Researcher: The target is a bacterial L-dopachrome isomerase: MPLINIRTSATEITDTNGFLKKVSSKIAELTSKPEIYVMATLEFDAPMLFGGSSEDCCYIEVKSIGGINPSRMSNDLCMLINESLGVQKERIYINFEDIQAKNWGYNATTFG

The starting nanobody is: EVQLVESGGRLVRTGGSLRLSCAASGLTGKPVFMSWFRQAPGKEREVVADILVDGGITWHADFVKGRFTISRDNAKNTVYLQMNSLKPEDTAVYYCARGDPLGDTYADHWGQGTQVTVSS

Predicted complex (target, then binder):
């Protein structure tokens, strides 16, 4: 039940569907969860400031029912964002949240 | 207790079709996925297809896309794998599995497996 939300000030993404497919597959791999549960979202060309600078930056939220390994996931996600969007790793924030199954709604019920 | 019993594996010719069944009991009614895995001799188990229980949402691995279809009969609490255009490379033991709702592993319950053999 992984969710990844990506917000970036980067402006030119030539293949958003291809990028989202890479992200979805990577999150399934990193969380060891079926990709059928993965939702990936992208917001680009967003007004953002980081450290007082408008240089390209990226904010990522990763939420999952288990399967969170922040150190490994931070490394791999920073590489993917840099390679795909050109955002420097020093300008990427990632928030990781391990969610209890009872707090994850789907299909008018919860997983818990 | 969750119990998963596969059936339907047999010898078929290349290009043939086969339907596997997984009878599930002891499910809690939570929205949990069911999977088909396969394991060829000397290889690791690999996921073939997933189905999210009660949602009708499915996922298929690229190597079977267009040939295999996972489905479910909620009234019988049974998951199926329809396998068409079978190839010798599809020869494996096929396992039904229940997804781990806590996320510690991919799956927390496994069936005994059913052998599928595809002859040239």
């Amino acid at each position: 039940m992984p969710l990844i939300n990506i917000r970036t000030s980067a402006t030119e993404i030539t293949d958003t569907n291809g990028f989202l497919k890479k992200v979805s597959s990577k999150i399934a791999e990193l969380t060891s969860k079926p990709e059928i549960y993965v939702m990936a979202t992208l917001e680009f060309d967003a007004p953002m400031l980081f450290g007082g600078s408008s240089e390209d930056c990226c904010y990522i939220e990763v939420k999952s029912i288990g399967g969170i390994n922040p150190s490994r996931m931070s490394n791999d996600l920073c590489m993917l964002i840099n390679e795909s969007l050109g955002v420097q790793k020093e300008r990427i924030y990632i928030n990781f949240e391990d969610i209890q199954a009872k707090n994850w709604g789907y299909n008018a019920t919860t997983f818990g | 207790e969750v119990q998963l019993v596969e059936s339907g594996g047999r010898l078929v010719r290349t290009g043939g079709s086969l339907r596997l069944s997984c009878a599930a009991s002891g499910l809690t009614g939570k929205p949990v996925f069911m999977s088909w895995f396969r394991q060829a001799p000397g290889k690791e188990r690999e996921v073939v297809a997933d189905i999210l229980v009660d949602g009708g949402i499915t996922w298929h691995a690229d190597f079977v896309k267009g040939r295999f279809t996972i489905s479910r009969d909620n009234a019988k609490n049974t998951v199926y794998l329809q396998m068409n255009s079978l190839k010798p490379e599809d020869t494996a033991v096929y396992y039904c599995a229940r997804g781990d709702p806590l996320g510690d592993t991919y799956a927390d319950h496994w069936g005994q497996g059913t052998q599928v053999t595809v002859s040239s």

Modeller: Every structure and effect discussed here is a computed prediction, and none has been checked by experiment.

Researcher: Numbering each chain sequentially, the first binder mutant combines I57E in CDR2 with Y106N in CDR3. How does it fare?

Modeller: The pair is predicted to be damaging. Binder I57 originally rests against target I36, and binder Y106 against target P34. Polar replacements probably suit these nonpolar partners less well, but the mutant cannot be placed reliably, so its contacts are unknown. The starting sequence remains the working design.

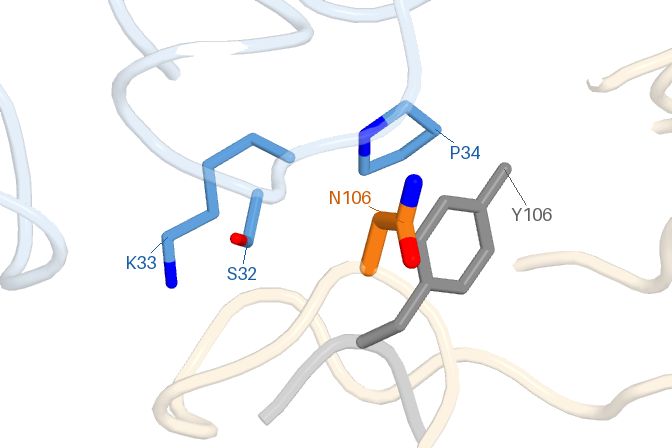
Binder Y106N beside target S32, K33 and P34, with the old side chain gray, the new one orange and target residues blue. Each close-up shows one of several predicted models, with close polar atoms joined by dashes; a bond that most other predictions lack is treated as absent in the text.

Researcher: What about I57W and Y106D at the same positions?

Modeller: Predicted affinity decreases sharply, again with no trustworthy bound structure. Tryptophan may be too bulky beside target I36, and aspartate offers target P34 a charge in place of a ring. Either could be responsible.

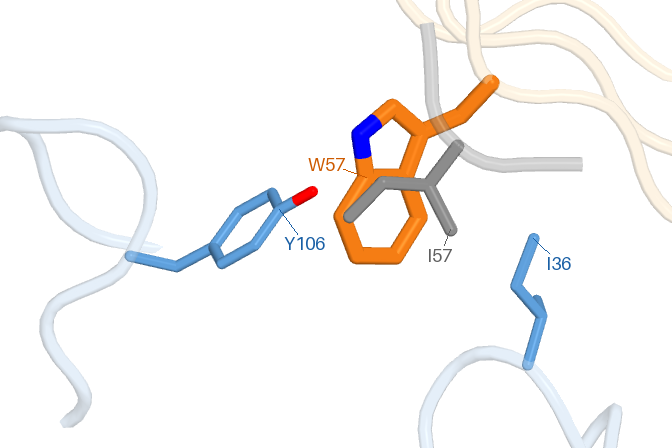
Binder I57W with target I36 and Y106.

Researcher: And F33V in CDR1 together with Y106W?

Modeller: These are predicted to be tolerated, without a gain, so they are not kept. Binder F33 contacts target P34 and Y37, and its backbone hydrogen-bonds to Y37. Valine loses that bond and meets target I36 and Y37. Tryptophan covers target K33 as well as P34, while binder P101 reaches target F111 and the backbone of binder G103 bonds to target K33. Gains and losses may cancel.

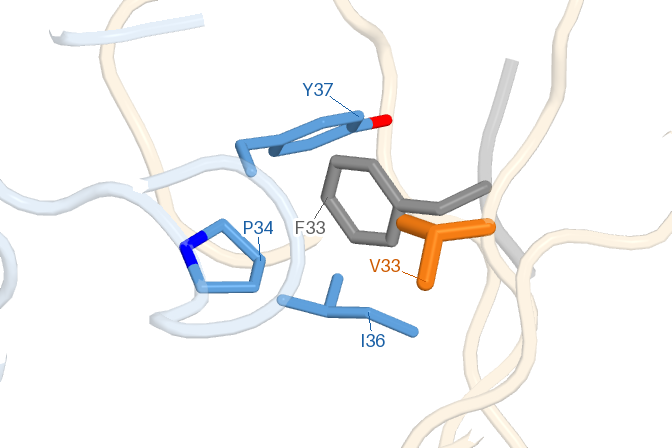
Binder F33V with target P34, I36 and Y37.

Researcher: What happens with G55N in CDR2 and T105S in CDR3?

Modeller: They are expected to help, and both enter the working design. Local contacts do not explain why: position 55 loses a marginal contact with target Y106, and position 105 only grazes target S32 before and after. Elsewhere, binder L102 gains target I65 and A101, while binder K30 loses its hydrogen bond to target G112 and binder P31 leaves target T109 and F111. The new hydrophobic contacts may outweigh those losses, but neither mutation can be credited alone.

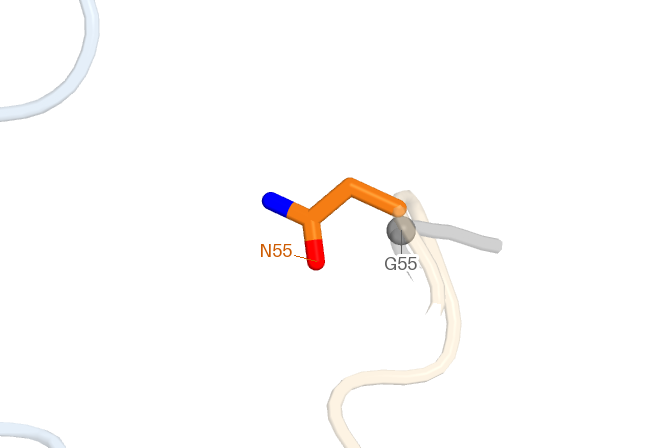
Binder G55N, with the earlier binder overlaid on the new pose and no target residue near enough to show.

Researcher: How does D104E in CDR3 compare with that design?

Modeller: It is expected to hurt. Aspartate has no stable target contact, and the longer glutamate only brushes target K33. Binder W59 gains a hydrogen bond to target E35, and binder Y106 meets target S32. However, binder P101 loses its backbone bond to target K33, and binder L102 leaves target I65 and A101, suggesting that CDR3 sits less well.

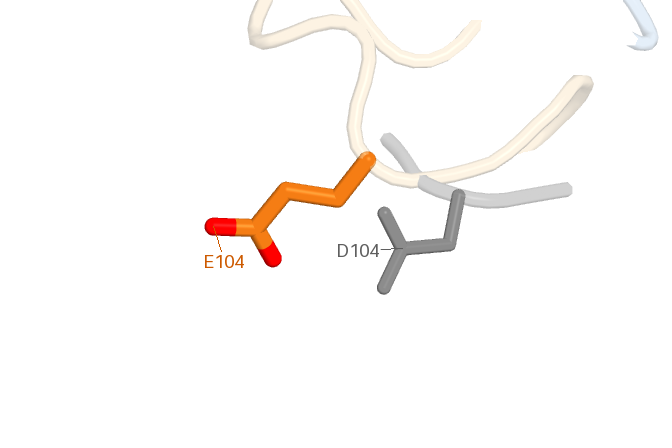
Binder D104E, with no target residue near enough to show.

Researcher: Suppose F33V is paired with L102W in CDR3.

Modeller: Predicted affinity decreases. Valine preserves the contacts with target P34 and Y37, and binder D50 picks up target I36. Binder L102 nestles among target M1, I65, A101 and F111, whereas tryptophan keeps only A101 and F111. Its broad ring may fit that hydrophobic patch poorly, although F33V could contribute.

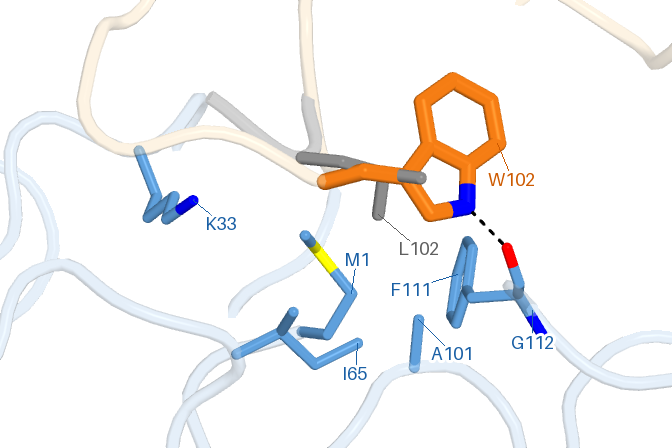
Binder L102W with target M1, K33, I65, A101, F111 and G112.

Researcher: What about D50S in CDR2 with L102R?

Modeller: This is predicted to be severely damaging, and no dependable binding arrangement emerges. Binder D50 only skims target P34, so the likelier cause is putting charged arginine where leucine meets the hydrophobic patch. The pairing leaves that unproven.

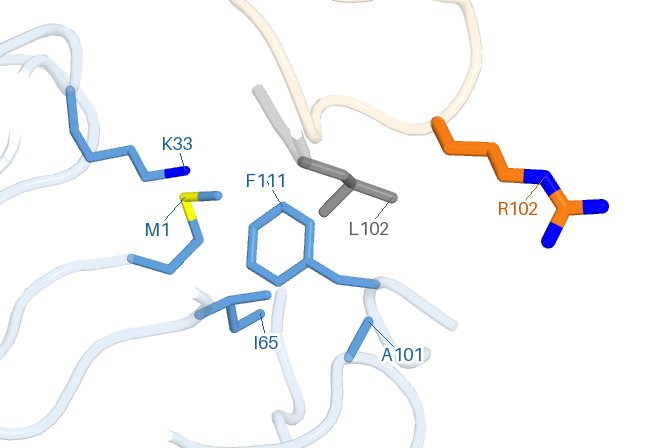
Binder L102R overlaid on the earlier design's pose, with target M1, K33, I65, A101 and F111.

Researcher: And L52Y alone, in CDR2?

Modeller: It is expected to hurt a great deal. Tyrosine lies against target I36 and Y37 just as leucine does, and binder D104 even gains a hydrogen bond to the backbone of target G67. The contacts do not account for the drop, though the larger ring may be hard to accommodate.

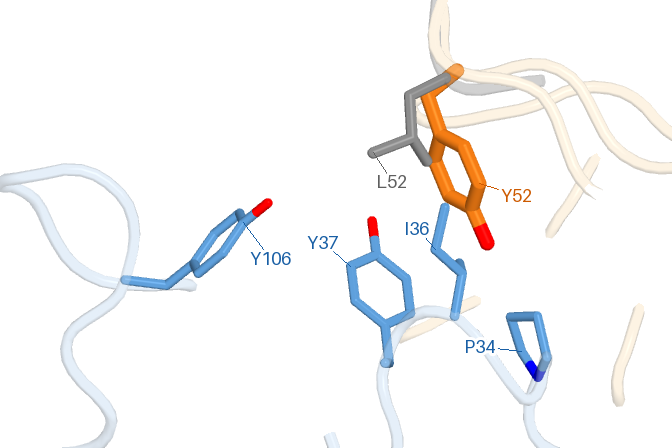
Binder L52Y with target P34, I36, Y37 and Y106.

Researcher: What do the neighbouring CDR3 mutations P101S and L102M do?

Modeller: Predicted affinity decreases steeply, and the mutant's placement is uncertain. Binder P101 touches target M1 and Y37, with a backbone hydrogen bond to target K33. Serine may loosen a loop that proline holds in shape, and flexible methionine may fill the hydrophobic patch less neatly than leucine.

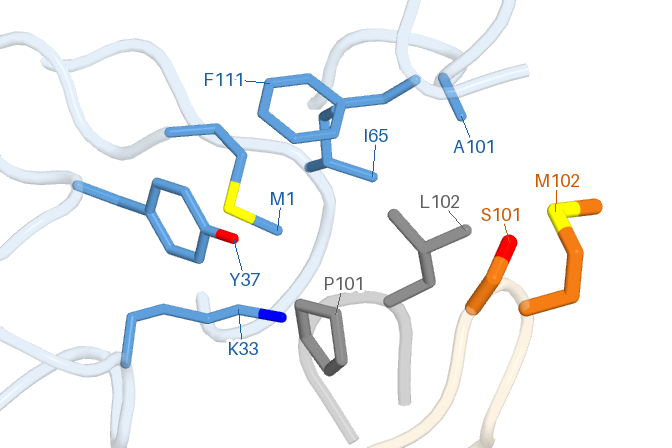
Binder P101S and L102M overlaid on the earlier design's pose, with target M1, K33, Y37, I65, A101 and F111.

Researcher: How about W59S in CDR2 with Y106M?

Modeller: The combination is predicted to be very damaging. Binder W59 lies against target E35 and I36, and binder Y106 against target K33 and P34. Removing both rings probably sacrifices much contact surface, but the mutant's structure is too uncertain to show what remains.

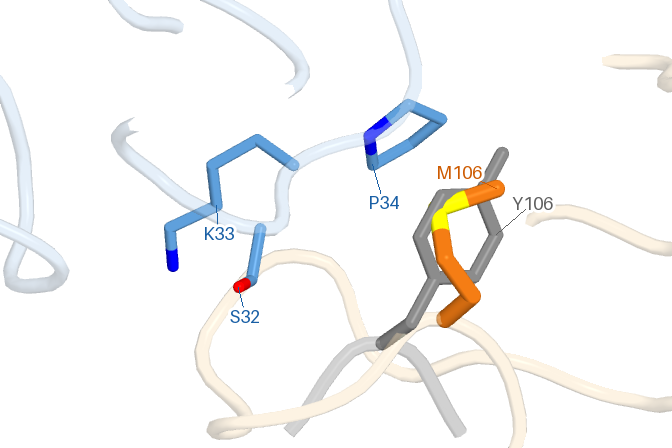
Binder Y106M with target S32, K33 and P34.

Researcher: Back in CDR2, what does L52D do?

Modeller: Predicted affinity is essentially unchanged, and the working design keeps leucine. Aspartate gives up target I36 but stays against target Y37 and hydrogen-bonds to it, while binder N55 gains a bond to target Y106. These polar interactions plausibly repay the lost hydrophobic contact.

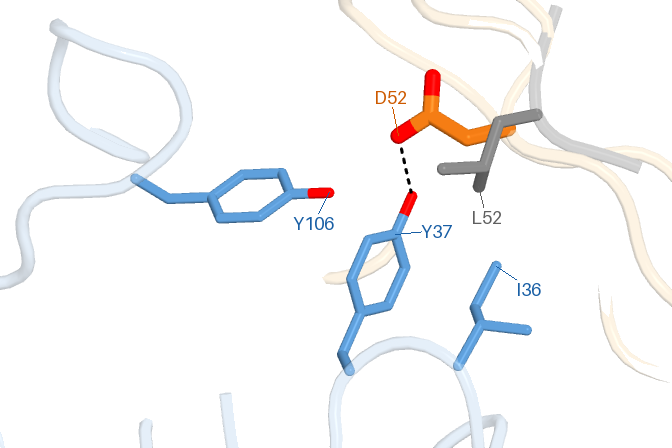
Binder L52D with target I36, Y37 and Y106.

Researcher: And P31F in CDR1?

Modeller: It is predicted to be advantageous and joins the working design. Proline has no persistent target contact at this stage. Phenylalanine reaches target Y106 and F111, and its backbone hydrogen-bonds to target Y37. Next door, binder K30 gains bonds to target T109 and the backbone of target T110. A ring likely suits these aromatic neighbours, and replacing proline also frees the backbone to adjust.

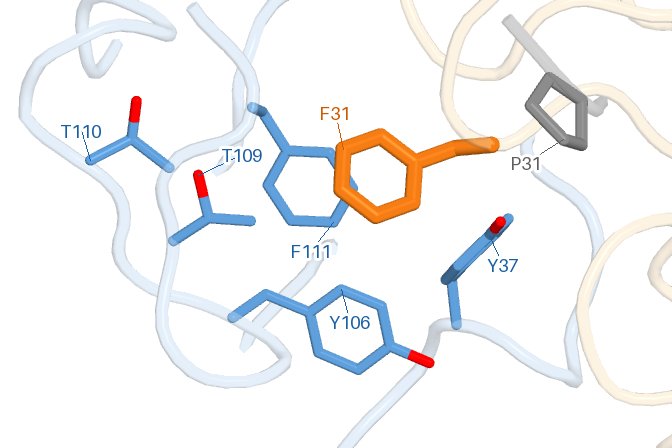
Binder P31F, with the earlier binder overlaid on the new pose, beside target Y37, Y106, T109, T110 and F111.

Researcher: From there, what follows from L52F and I57K?

Modeller: Together they are expected to hurt. Phenylalanine adds target P34 to leucine's contacts with I36 and Y37, and lysine still touches target I36. But binder F31 loses its backbone bond to target Y37 and binder W59 leaves target I36, even as binder Y106 gains target S32. Extra bulk or charge in CDR2 may disturb the surrounding fit.

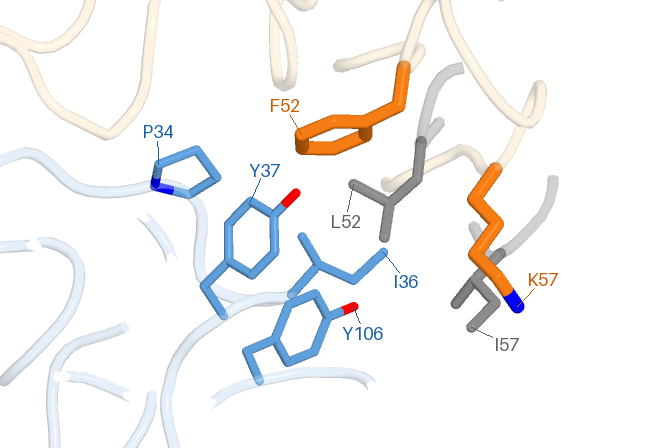
Binder L52F and I57K with target P34, I36, Y37 and Y106.

Researcher: What about D50W and N55W, both in CDR2?

Modeller: A large decrease in predicted affinity follows. Binder D50 and N55 make only glancing contact with target P34 and Y106, respectively. There may be too little room for tryptophan at one or both sites, though no reliable pose is available to confirm crowding.

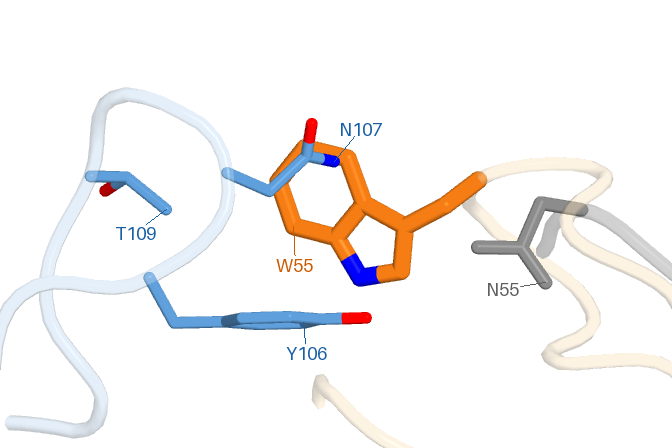
Binder N55W with target Y106, N107 and T109.

Researcher: How does F33R fare with Y106L?

Modeller: This mutant is predicted to be strongly damaging, which its contacts leave unexplained. Arginine keeps target P34 and adds Y37, and leucine retains target K33 and P34. Binder F31 also gains target T109, and binder N55 bonds to target Y106. Perhaps the original rings cover the target's proline better.

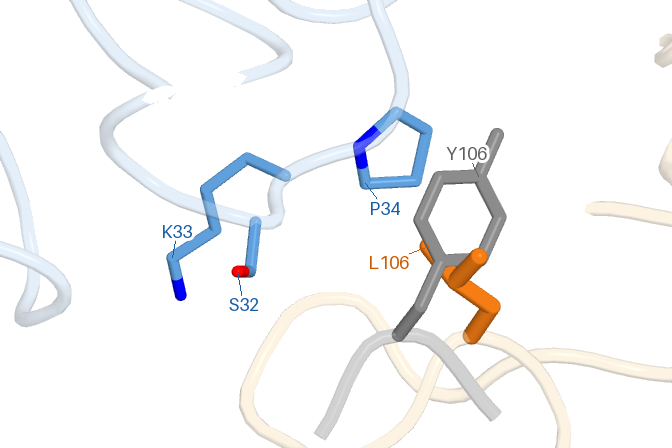
Binder Y106L with target S32, K33 and P34.

Researcher: And L52V with Y106I?

Modeller: Predicted affinity decreases. The shorter valine holds target I36 but no longer reaches Y37, while isoleucine keeps tyrosine's contacts with target K33 and P34. The missing contact, the missing ring or both could matter.

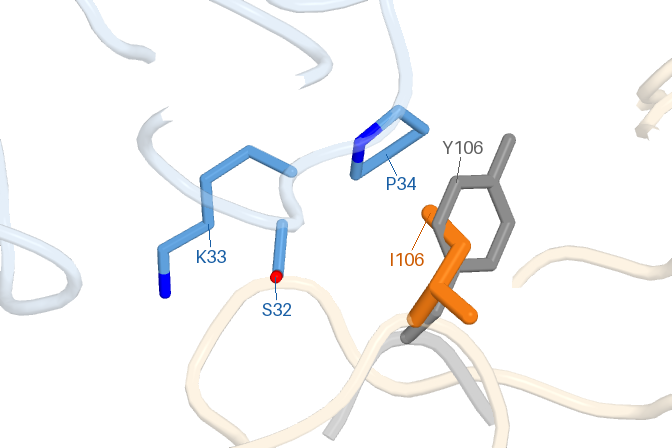
Binder Y106I with target S32, K33 and P34.

Researcher: What does K30S in CDR1 do by itself?

Modeller: It is expected to hurt. Lysine hydrogen-bonds to target T109 and the backbone of T110, whereas serine makes no lasting contact, probably because it is too short. Binder F31 also loses its bond to target Y37, binder I57 leaves target I36, and binder L102 leaves target A101. The lysine may therefore help seat all three loops.

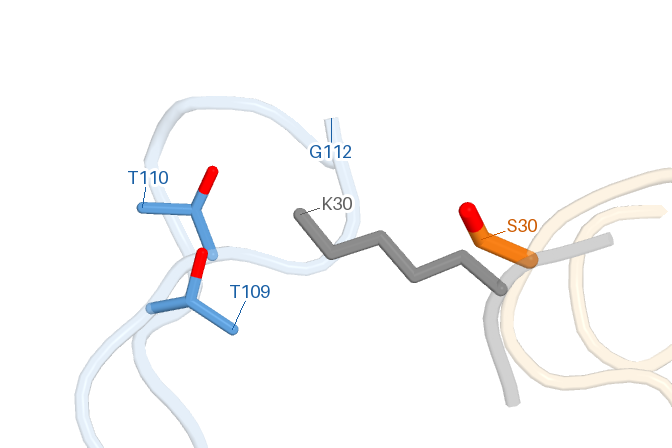
Binder K30S with target T109, T110 and G112.

Researcher: How about F33T in CDR1 with T58M in CDR2?

Modeller: The pair is predicted to be damaging, for no reason evident in the contacts. Position 33 still meets target P34, and position 58 still only grazes target I36. Binder D50 gains target I36, and binder Y106 forms a bond between its backbone and that of target S32. Threonine may simply offer less nonpolar surface than phenylalanine.

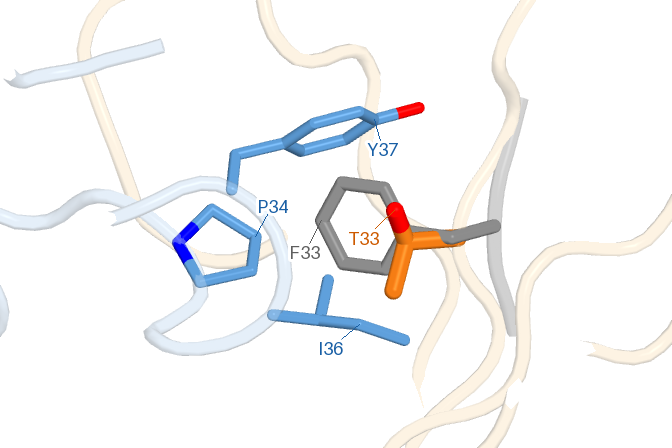
Binder F33T with target P34, I36 and Y37.

Researcher: Which design comes out best overall?

Modeller: The working design carrying P31F, G55N and T105S. Its predicted affinity is far above that of the start, and its interface is modelled with moderate confidence. Its sequence is: EVQLVESGGRLVRTGGSLRLSCAASGLTGKFVFMSWFRQAPGKEREVVADILVDNGITWHADFVKGRFTISRDNAKNTVYLQMNSLKPEDTAVYYCARGDPLGDSYADHWGQGTQVTVSS

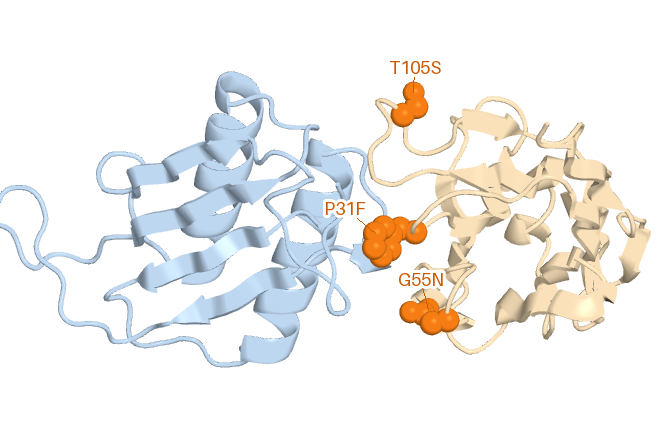
The whole final complex, with the target pale blue, the binder pale orange and side chains that differ from the start as orange spheres.

Researcher: So what does this target want from a binder?

Modeller: The predictions favor well-fitted nonpolar contacts supported by hydrogen bonds. In CDR1, that means an aromatic ring at 31 against target Y106 and F111, and a long hydrogen-bond donor, lysine, at 30 to reach target T109 and T110. Single mutations support both choices.

In CDR3, they favor proline at 101 against target M1 and Y37, and leucine at 102 against target I65, A101 and F111, with the backbones of binder P101 and G103 bonding to target K33. Binder F33 and Y106 supply rings beside target P34, while binder L52, I57 and W59 gather around target I36, with W59 also bonding to target E35. Most of these preferences rest on paired mutations and are less certain, as is the individual worth of binder N55 and S105.

At binder position 52, leucine and hydrogen-bonding aspartate fare alike, but aromatic rings are disfavored. The predictions also argue against lengthening binder D104 and, in the combinations seen, against tryptophan or arginine at 102, tryptophans at 50 and 55, and a nonaromatic residue at 106. Several mutants add contacts yet lose predicted affinity, so a new contact appears useful only when the surrounding fit holds.